# Antibody Fv mutations against a DUF5348 domain-containing protein

The target is a DUF5348 domain-containing protein from an Alicyclobacillaceae bacterium.

Target sequence: MRTGNLRYDVQTSHWVFENQKEGCHSGEALEFKIGNRYVYGRLEFKTDWYVIFSDARFFLMPEWVYPVRIV

Starting Fv, numbered sequentially along each chain: VH: EVQLVESGGGLVQPGGSLRLSCVASGFTFDDSEMNWVRQAPGKGLEWLSYIVSDDSYIYYADSVKGRFTISRDNAKNSMYLQMNSLRAEDTAVYYCVRGEFELNEDGIDLVFDSWGQGTLVTVSS VL: DIVMTQSPLSLPVTPGEPASISCRSSQSVLYHDYNLLDWYLQKPGQSPQLLIYLVSNRASGVPDRFSGSGSGTDFTLKISRVEAEDVGVYYCMQQLRGRTFGQGTRLEIK

This is the structural model for those sequences.
Amino acid sequence: MRTGNLRYDVQTSHWVFENQKEGCHSGEALEFKIGNRYVYGRLEFKTDWYVIFSDARFFLMPEWVYPVRIV
Amino acid sequence: EVQLVESGGGLVQPGGSLRLSCVASGFTFDDSEMNWVRQAPGKGLEWLSYIVSDDSYIYYADSVKGRFTISRDNAKNSMYLQMNSLRAEDTAVYYCVRGEFELNEDGIDLVFDSWGQGTLVTVSS
Amino acid sequence: DIVMTQSPLSLPVTPGEPASISCRSSQSVLYHDYNLLDWYLQKPGQSPQLLIYLVSNRASGVPDRFSGSGSGTDFTLKISRVEAEDVGVYYCMQQLRGRTFGQGTRLEIK
């Protein structure tokens, strides 16, 4: 597992893990740090980006940087 | 127990420089956004600067941009504020603050639930 | 820049009575369904502490006599029955665009 930051790239309109050249795709799974634990979430795009935890959707703030973990 | 301990405050003349430190314990420092907030004596709170966990994104309030530099050393669980060209209006208690994400039915929020005790900076001629 | 304006700035309250603090933003702090508005309390001689986040969610350990409400540009913090330990300065804070505090409301027992 690799931890890092998820940030929004305005130029490509995609969320990017660390300094990877390609942004995340809709449907891609990440773990988001919430409090002191990592929560499994699926990144989705429909008109705007959101993450699904269990069955609820939560929009991401483009100006925020989210600590995440990838498999 | 989360602890944030600021140091490096003191008396300095206008135009001088000072470096503040914040040492963190009780949580994973590498995953946390860190912040500086100040409070002038008898006044309200002012958000000055923050730095994300890998130092790739830094914010400065207009009041300190160009004069203050935030940095972090994750190996030492430490955050710093280099303050240059100090002015009388920079006199304040400076707080180290941790950001942490919370989740509930209403959304994901970045909250600031851990604050240090503060360190006093006095800029006086 | 989003300016946060609190009223009143000073709030003397008789113990056991309710208190209400208003916070108004110069621009909406709404992002999709989220009003990015939090409340902090600074008790005398202490550092600030988180009280309420996302308008109405009490932080851990905050008694249920504290409640928050509002939307867009108008927000309210209420204390249903003020107790002596509630004395301090209350700040609202927005973080839709940067992070800015209101001026603070000093709650005092009269």
């Amino acid at each position: 597992m690799r931890t890092g930051n998820l940030r929004y790239d305005v130029q490509t309109s995609h969320w990017v893990f660390e300094n990877q050249k390609e942004g995340c795709h809709s449907g891609e799974a990440l773990e988001f740090k919430i409090g002191n634990r990592y929560v499994y979430g699926r990144l989705e795009f429909k008109t705007d980006w959101y993450v699904i935890f269990s069955d609820a959707r939560f929009f991401l703030m483009p100006e925020w940087v989210y600590p995440v973990r990838i498999v | 127990e989360v602890q944030l301990v600021e140091s490096g405050g003191g008396l300095v003349q206008p135009g001088g420089s000072l470096r503040l430190s914040c040492v963190a314990s009780g949580f994973t420092f590498d995953d946390s956004e860190m912040n500086w907030v100040r409070q002038a004596p008898g006044k309200g709170l002012e958000w000055l600067s923050y730095i994300v966990s890998d130092d790739s994104y830094i914010y400065y309030a207009d009041s300190v941009k160009g004069r203050f530099t935030i940095s972090r050393d994750n190996a030492k669980n430490s955050m710093y504020l280099q303050m240059n060209s100090l002015r009388a209006e920079d006199t304040a208690v400076y707080y180290c603050v941790r950001g942490e994400f919370e989740l509930n039915e209403d959304g994901i929020d970045l909250v600031f639930d851990s604050w240090g005790q503060g360190t006093l900076v006095t800029v006086s001629s | 820049d989003i300016v946060m304006t609190q009223s009143p700035l000073s709030l003397p309250v008789t113990p056991g009575e309710p208190a209400s603090i208003s916070c108004r933003s110069s621009q909406s702090v709404l992002y999709h369904d989220y009003n990015l508005l939090d409340w902090y309390l600074q008790k005398p001689g202490q550092s600030p502490q988180l009280l309420i986040y996302l308008v109405s969610n009490r932080a851990s350990g905050v008694p249920d006599r504290f409640s928050g409400s509002g939307s867009g540009t108008d927000f309210t913090l209420k204390i249903s029955r003020v107790e002596a330990e509630d004395v301090g300065v209350y700040y609202c804070m927005q973080q839709l665009r940067g992070r800015t505090f209101g001026q603070g409301t000093r709650l005092e027992i009269k």

All structures and binding effects here, however plausible, are computed rather than measured.

## Heavy CDR-H1 and CDR-H3

Step 1 pairs heavy D31E with heavy E33L and is predicted to be advantageous. The longer Glu31 keeps the hydrogen bond to target Tyr38 and now also packs against it, while the salt bridge to target Lys33 passes to heavy Glu100. Leu33 replaces an acid that had no stable contact and grazes target Val65. Either mutation could be responsible, and both enter the baseline.

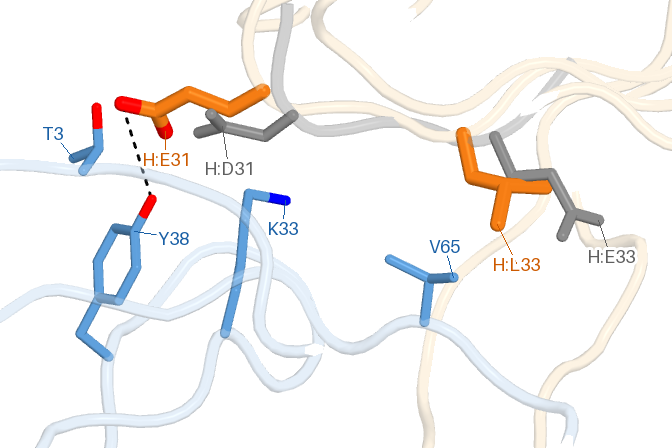
Heavy D31E and E33L near target Lys33, Tyr38 and Val65, with old side chains gray, new ones orange and target residues blue. Throughout, dashed lines are the polar contacts of just the one model drawn; a bond that most other predictions lack is treated as absent in the text.

Heavy D109Y, in step 2, is also predicted to be advantageous. Asp109 only brushes target Trp64, whereas tyrosine packs against it, probably because an aromatic ring suits the indole better than a carboxylate does. Nearby, heavy Ile108 trades target Phe58 for Ile34 and Tyr66. Tyr109 is carried forward.

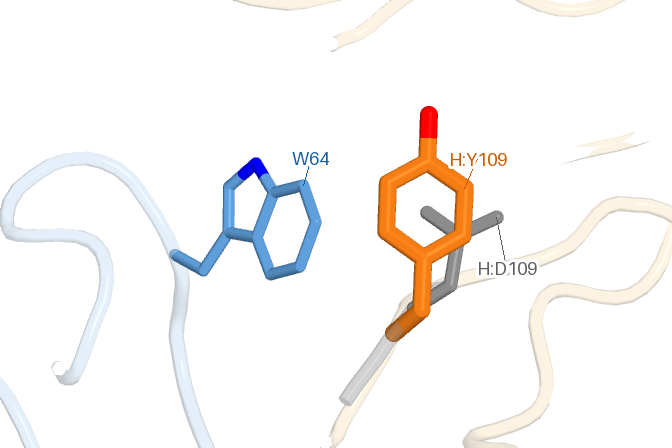
Heavy D109Y beside target Trp64.

## Light CDR-L1 and the heavy-chain loops

In step 3, light D33R with light Y34H is predicted to be damaging. Arg33 gains a hydrogen bond to the backbone of target Arg57, but His34 loses the tyrosine's packing on target Phe58 and Met61. That loss, or a positive charge placed near Arg57, may be the cause. Neither mutation is kept.

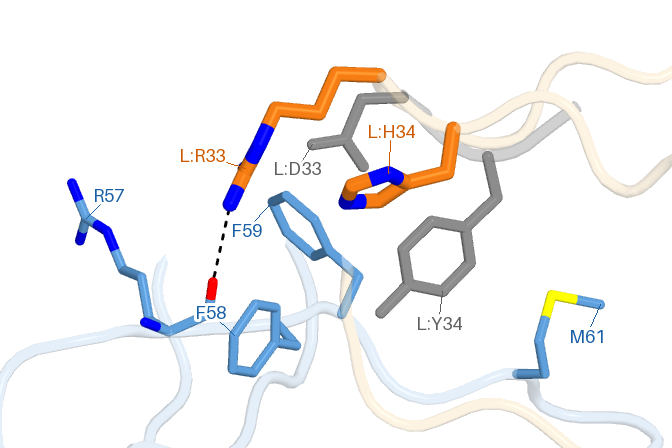
Light D33R and Y34H near target Arg57, Phe58, Phe59 and Met61.

Step 4 combines heavy F101Y and heavy G107N, and the predicted effect is damaging. Tyr101 retains the phenylalanine's contacts and adds a hydrogen bond to the backbone of target Val65, while Asn107 stays marginal. However, heavy Leu103 and Ile108 both lose target Ile34, suggesting that the pair disturbs the loop's hydrophobic fit. Both mutations are dropped.

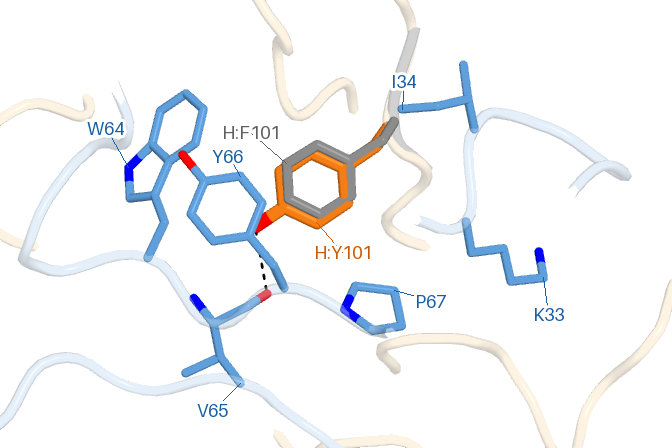
Heavy F101Y beside target Trp64, Val65, Tyr66 and Pro67.

Heavy Y57F and light Y31G, made together in step 5, are predicted to be tolerated, with no clear change. Heavy residue 57 shifts from target Arg7 to Val65. Light Gly31 gives up a hydrogen bond to target Asp48 and packing on Met61 and Pro62, although new contacts from light His32 and Asp33 may compensate. The baseline stands.

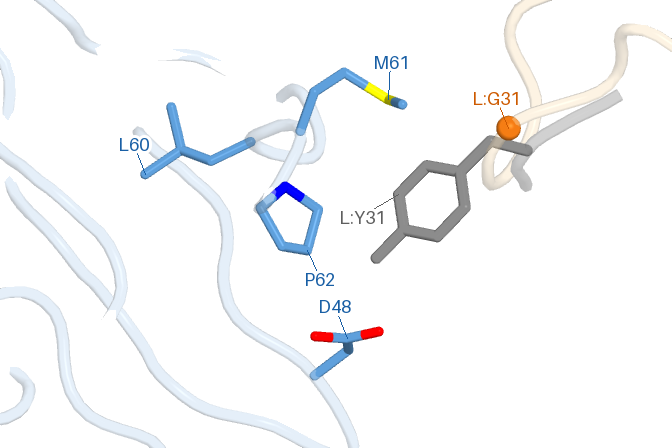
Light Y31G near target Asp48, Leu60, Met61 and Pro62.

For light Y34Q, step 6, the prediction is again a tolerated change, which is not retained. Glutamine loses the packing on target Phe58 and Met61 and only skims Phe59. The ring thus appears dispensable, so its loss alone is unlikely to explain step 3.

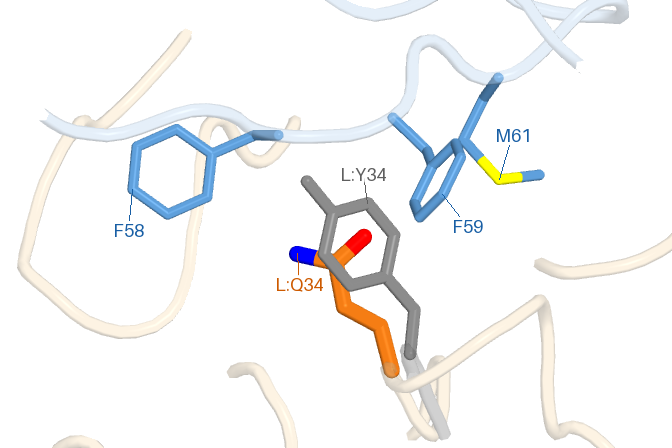
Light Y34Q near target Phe58, Phe59 and Met61.

## Contacts around target Arg7 and Trp64

Step 7 introduces heavy Y57H and heavy L110E, a pair predicted to be tolerated. His57 packs on target Arg7 and Glu110 on target Trp64, as their predecessors do. A salt bridge forms between light Arg97 and target Glu63, but there is no net gain, and the baseline is unchanged.

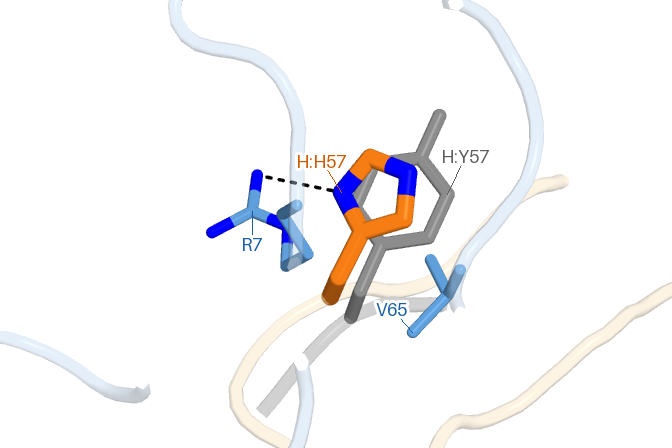
Heavy Y57H near target Arg7 and Val65.

Heavy L110N alone, in step 8, is likewise predicted to be tolerated and is not adopted. Asparagine packs against target Trp64 as leucine does. Together with step 7, this suggests that the position accepts a medium-sized side chain, polar or not.

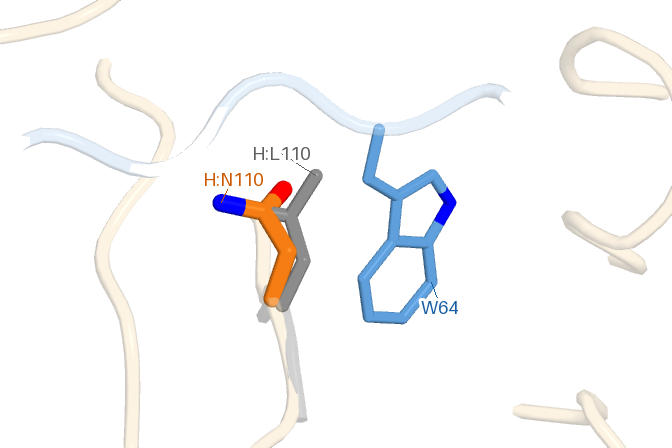
Heavy L110N beside target Trp64.

In step 9, heavy Y57T with light Y31L is predicted to be advantageous. Thr57 hydrogen-bonds to target Arg7 instead of packing on it, and heavy Asp54 gains a salt bridge to the same arginine. The smaller residue may let polar partners gather around the charge. Light Leu31 exchanges the tyrosine's contacts with target Asp48, Met61 and Pro62 for hydrophobic packing on Phe59. The contributions cannot be separated, and both mutations join the baseline.

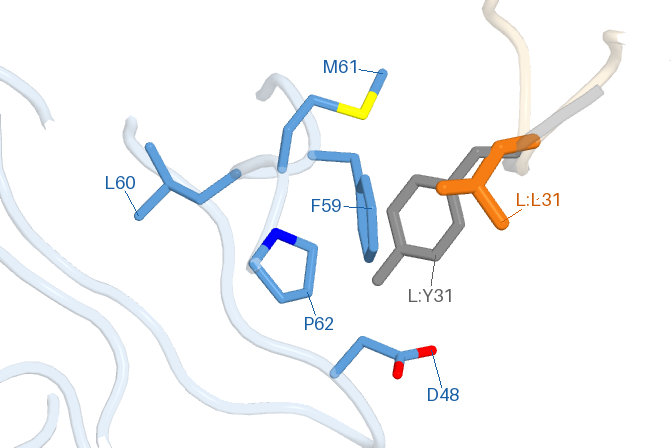
Light Y31L near target Asp48, Phe59, Met61 and Pro62.

## CDR-H3 and its neighbouring loops

Step 10, heavy F101L with light L31I, is predicted to be severely damaging. Heavy Leu101 keeps the backbone hydrogen bond to target Gly35 and the packing on Tyr66 and Pro67, but trades Trp64 for Ile34. Light Ile31 still meets target Phe59 and adds Met61. Losing the aromatic contact with Trp64 is the likelier cause, and the pair is discarded.

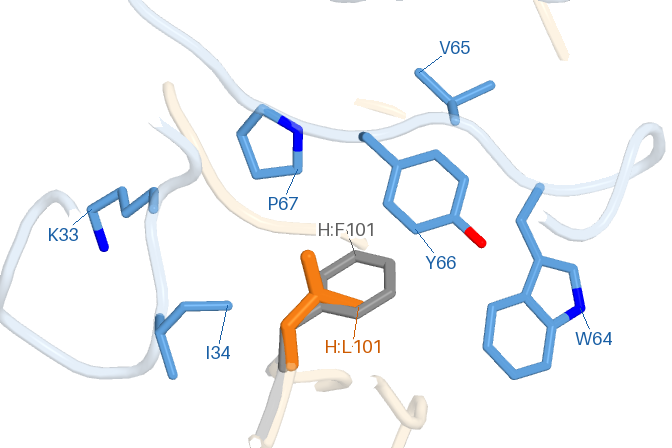
Heavy F101L among target Ile34, Trp64, Tyr66 and Pro67.

Heavy F101R and light L31H follow in step 11 and are predicted to be strongly damaging. Heavy Arg101 hydrogen-bonds to the backbone of target Val65 but no longer packs on Trp64 or Tyr66. Light His31 leaves target Phe59 for Met61 and a hydrogen bond to the Leu60 backbone. The new polar bonds apparently cannot replace the lost hydrophobic packing, so the baseline stays.

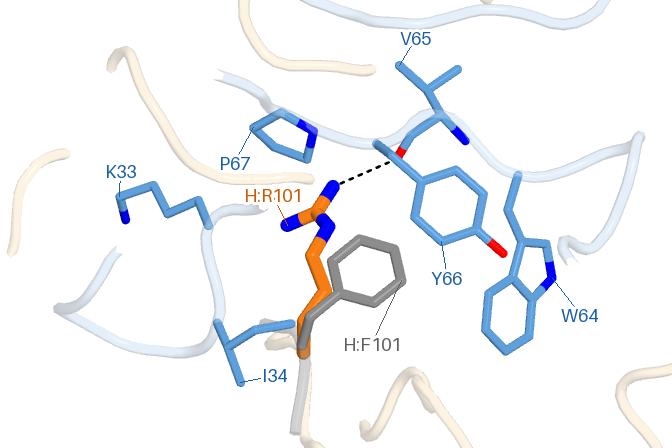
Heavy F101R near target Trp64, Val65, Tyr66 and Pro67.

Step 12 makes heavy E100Q and heavy L103I, with a predicted effect that is highly damaging. Gln100 loses the hydrogen bond to the backbone of target Gly35. Ile103 meets the same target residues as leucine, namely Ile34, Phe53 and Phe58, but heavy Ile108 leaves target Phe32 and Ile34 for Phe58. Branching next to the backbone may distort this cluster, though the lost charge could also matter. Neither mutation is retained.

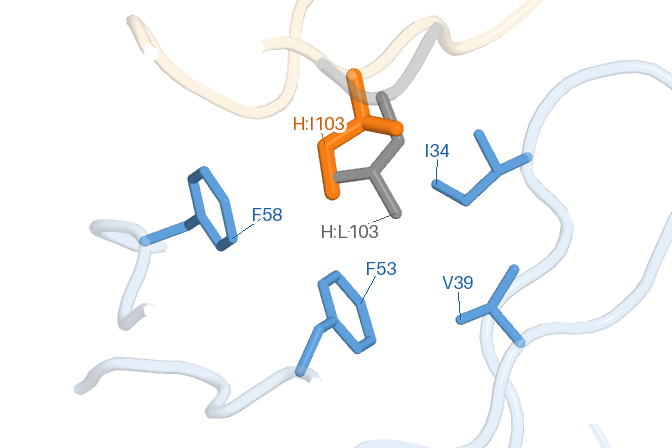
Heavy L103I among target Ile34, Phe53 and Phe58.

On its own, light Y34P in step 13 is predicted to be severely damaging and is set aside. Proline loses the tyrosine's packing on target Phe59 and Met61. Light His32 also loses its hydrogen bond to target Asp48, and light Leu36 its contact with Trp64. Since glutamine is tolerated here, proline's backbone constraint probably reshapes the loop.

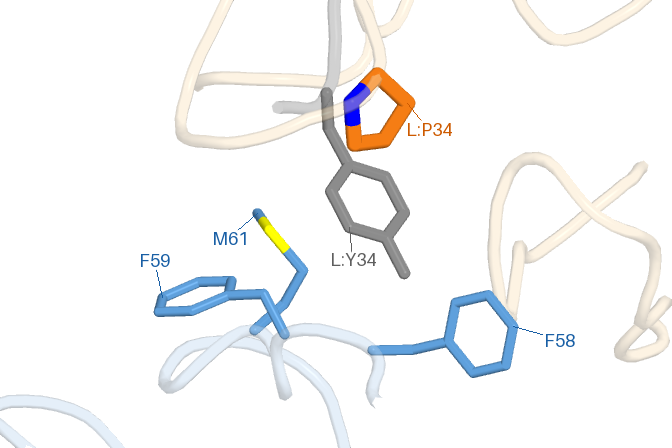
Light Y34P near target Phe58, Phe59 and Met61.

In step 14, heavy S56G and light L36M are predicted to be tolerated. Gly56 gives up a hydrogen bond to target Arg7, while Met36 preserves leucine's hydrophobic contacts with target Met61 and Trp64. Heavy Glu100 also loses its bond to target Gly35, so that loss alone is unlikely to explain step 12. The baseline remains in place.

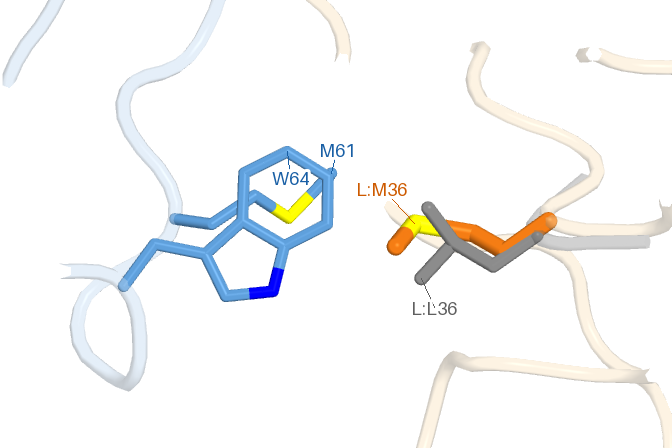
Light L36M beside target Met61 and Trp64.

Heavy L103V with heavy L110Y, step 15, is predicted to be strongly damaging. Val103 keeps leucine's target partners, but heavy Ile108 loses target Phe32, Ile34 and Tyr66, echoing step 12. The bulkier Tyr110 only grazes target Trp64, where leucine packs. Either mutation could upset the loop's fit, and neither is kept.

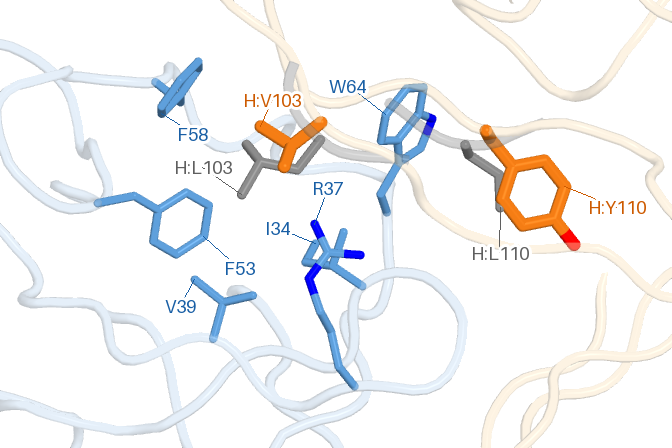
Heavy L103V and L110Y near target Ile34, Phe53, Phe58 and Trp64.

## The resulting interface

The best design is the baseline from step 9, carrying heavy D31E, E33L, Y57T and D109Y with light Y31L. It is predicted to be far better than the starting Fv, with a confidently modelled interface.

Final sequence: VH: EVQLVESGGGLVQPGGSLRLSCVASGFTFDESLMNWVRQAPGKGLEWLSYIVSDDSTIYYADSVKGRFTISRDNAKNSMYLQMNSLRAEDTAVYYCVRGEFELNEDGIYLVFDSWGQGTLVTVSS VL: DIVMTQSPLSLPVTPGEPASISCRSSQSVLLHDYNLLDWYLQKPGQSPQLLIYLVSNRASGVPDRFSGSGSGTDFTLKISRVEAEDVGVYYCMQQLRGRTFGQGTRLEIK

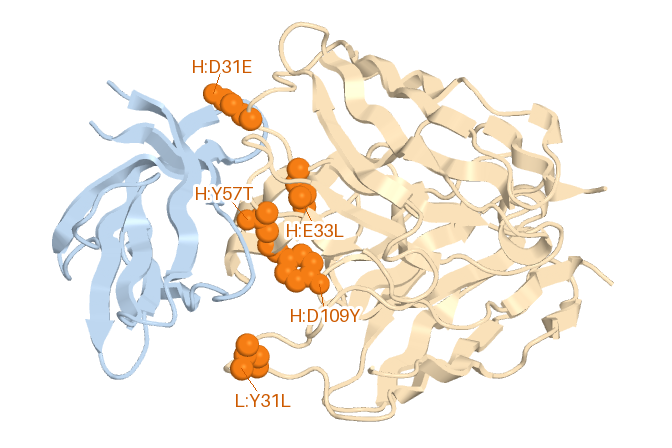
The final complex, with the target pale blue, the binder pale orange and side chains that differ from the start as orange spheres.

The predictions favor a hydrophobic CDR-H3. Heavy Phe101 lies against target Trp64, Tyr66 and Pro67, heavy Leu103 and Ile108 cover the patch around target Ile34 and Phe53, and heavy Tyr109 adds a ring against Trp64. Every variant at heavy 101 or 103 is predicted to be damaging, although each includes a second mutation.

Around this core, the predictions favor small polar or acidic residues at heavy 54 and 57 for target Arg7, glutamate at heavy 31 for target Lys33 and Tyr38, and leucine at heavy 33 and light 31, the latter facing target Phe59. These preferences also come from paired mutations. Heavy 110 accepts medium-sized polar residues, and light 36 accepts leucine or methionine. The predictions argue against proline at light 34, isoleucine or valine at heavy 103, and extra hydrogen bonds gained at the expense of the core's packing.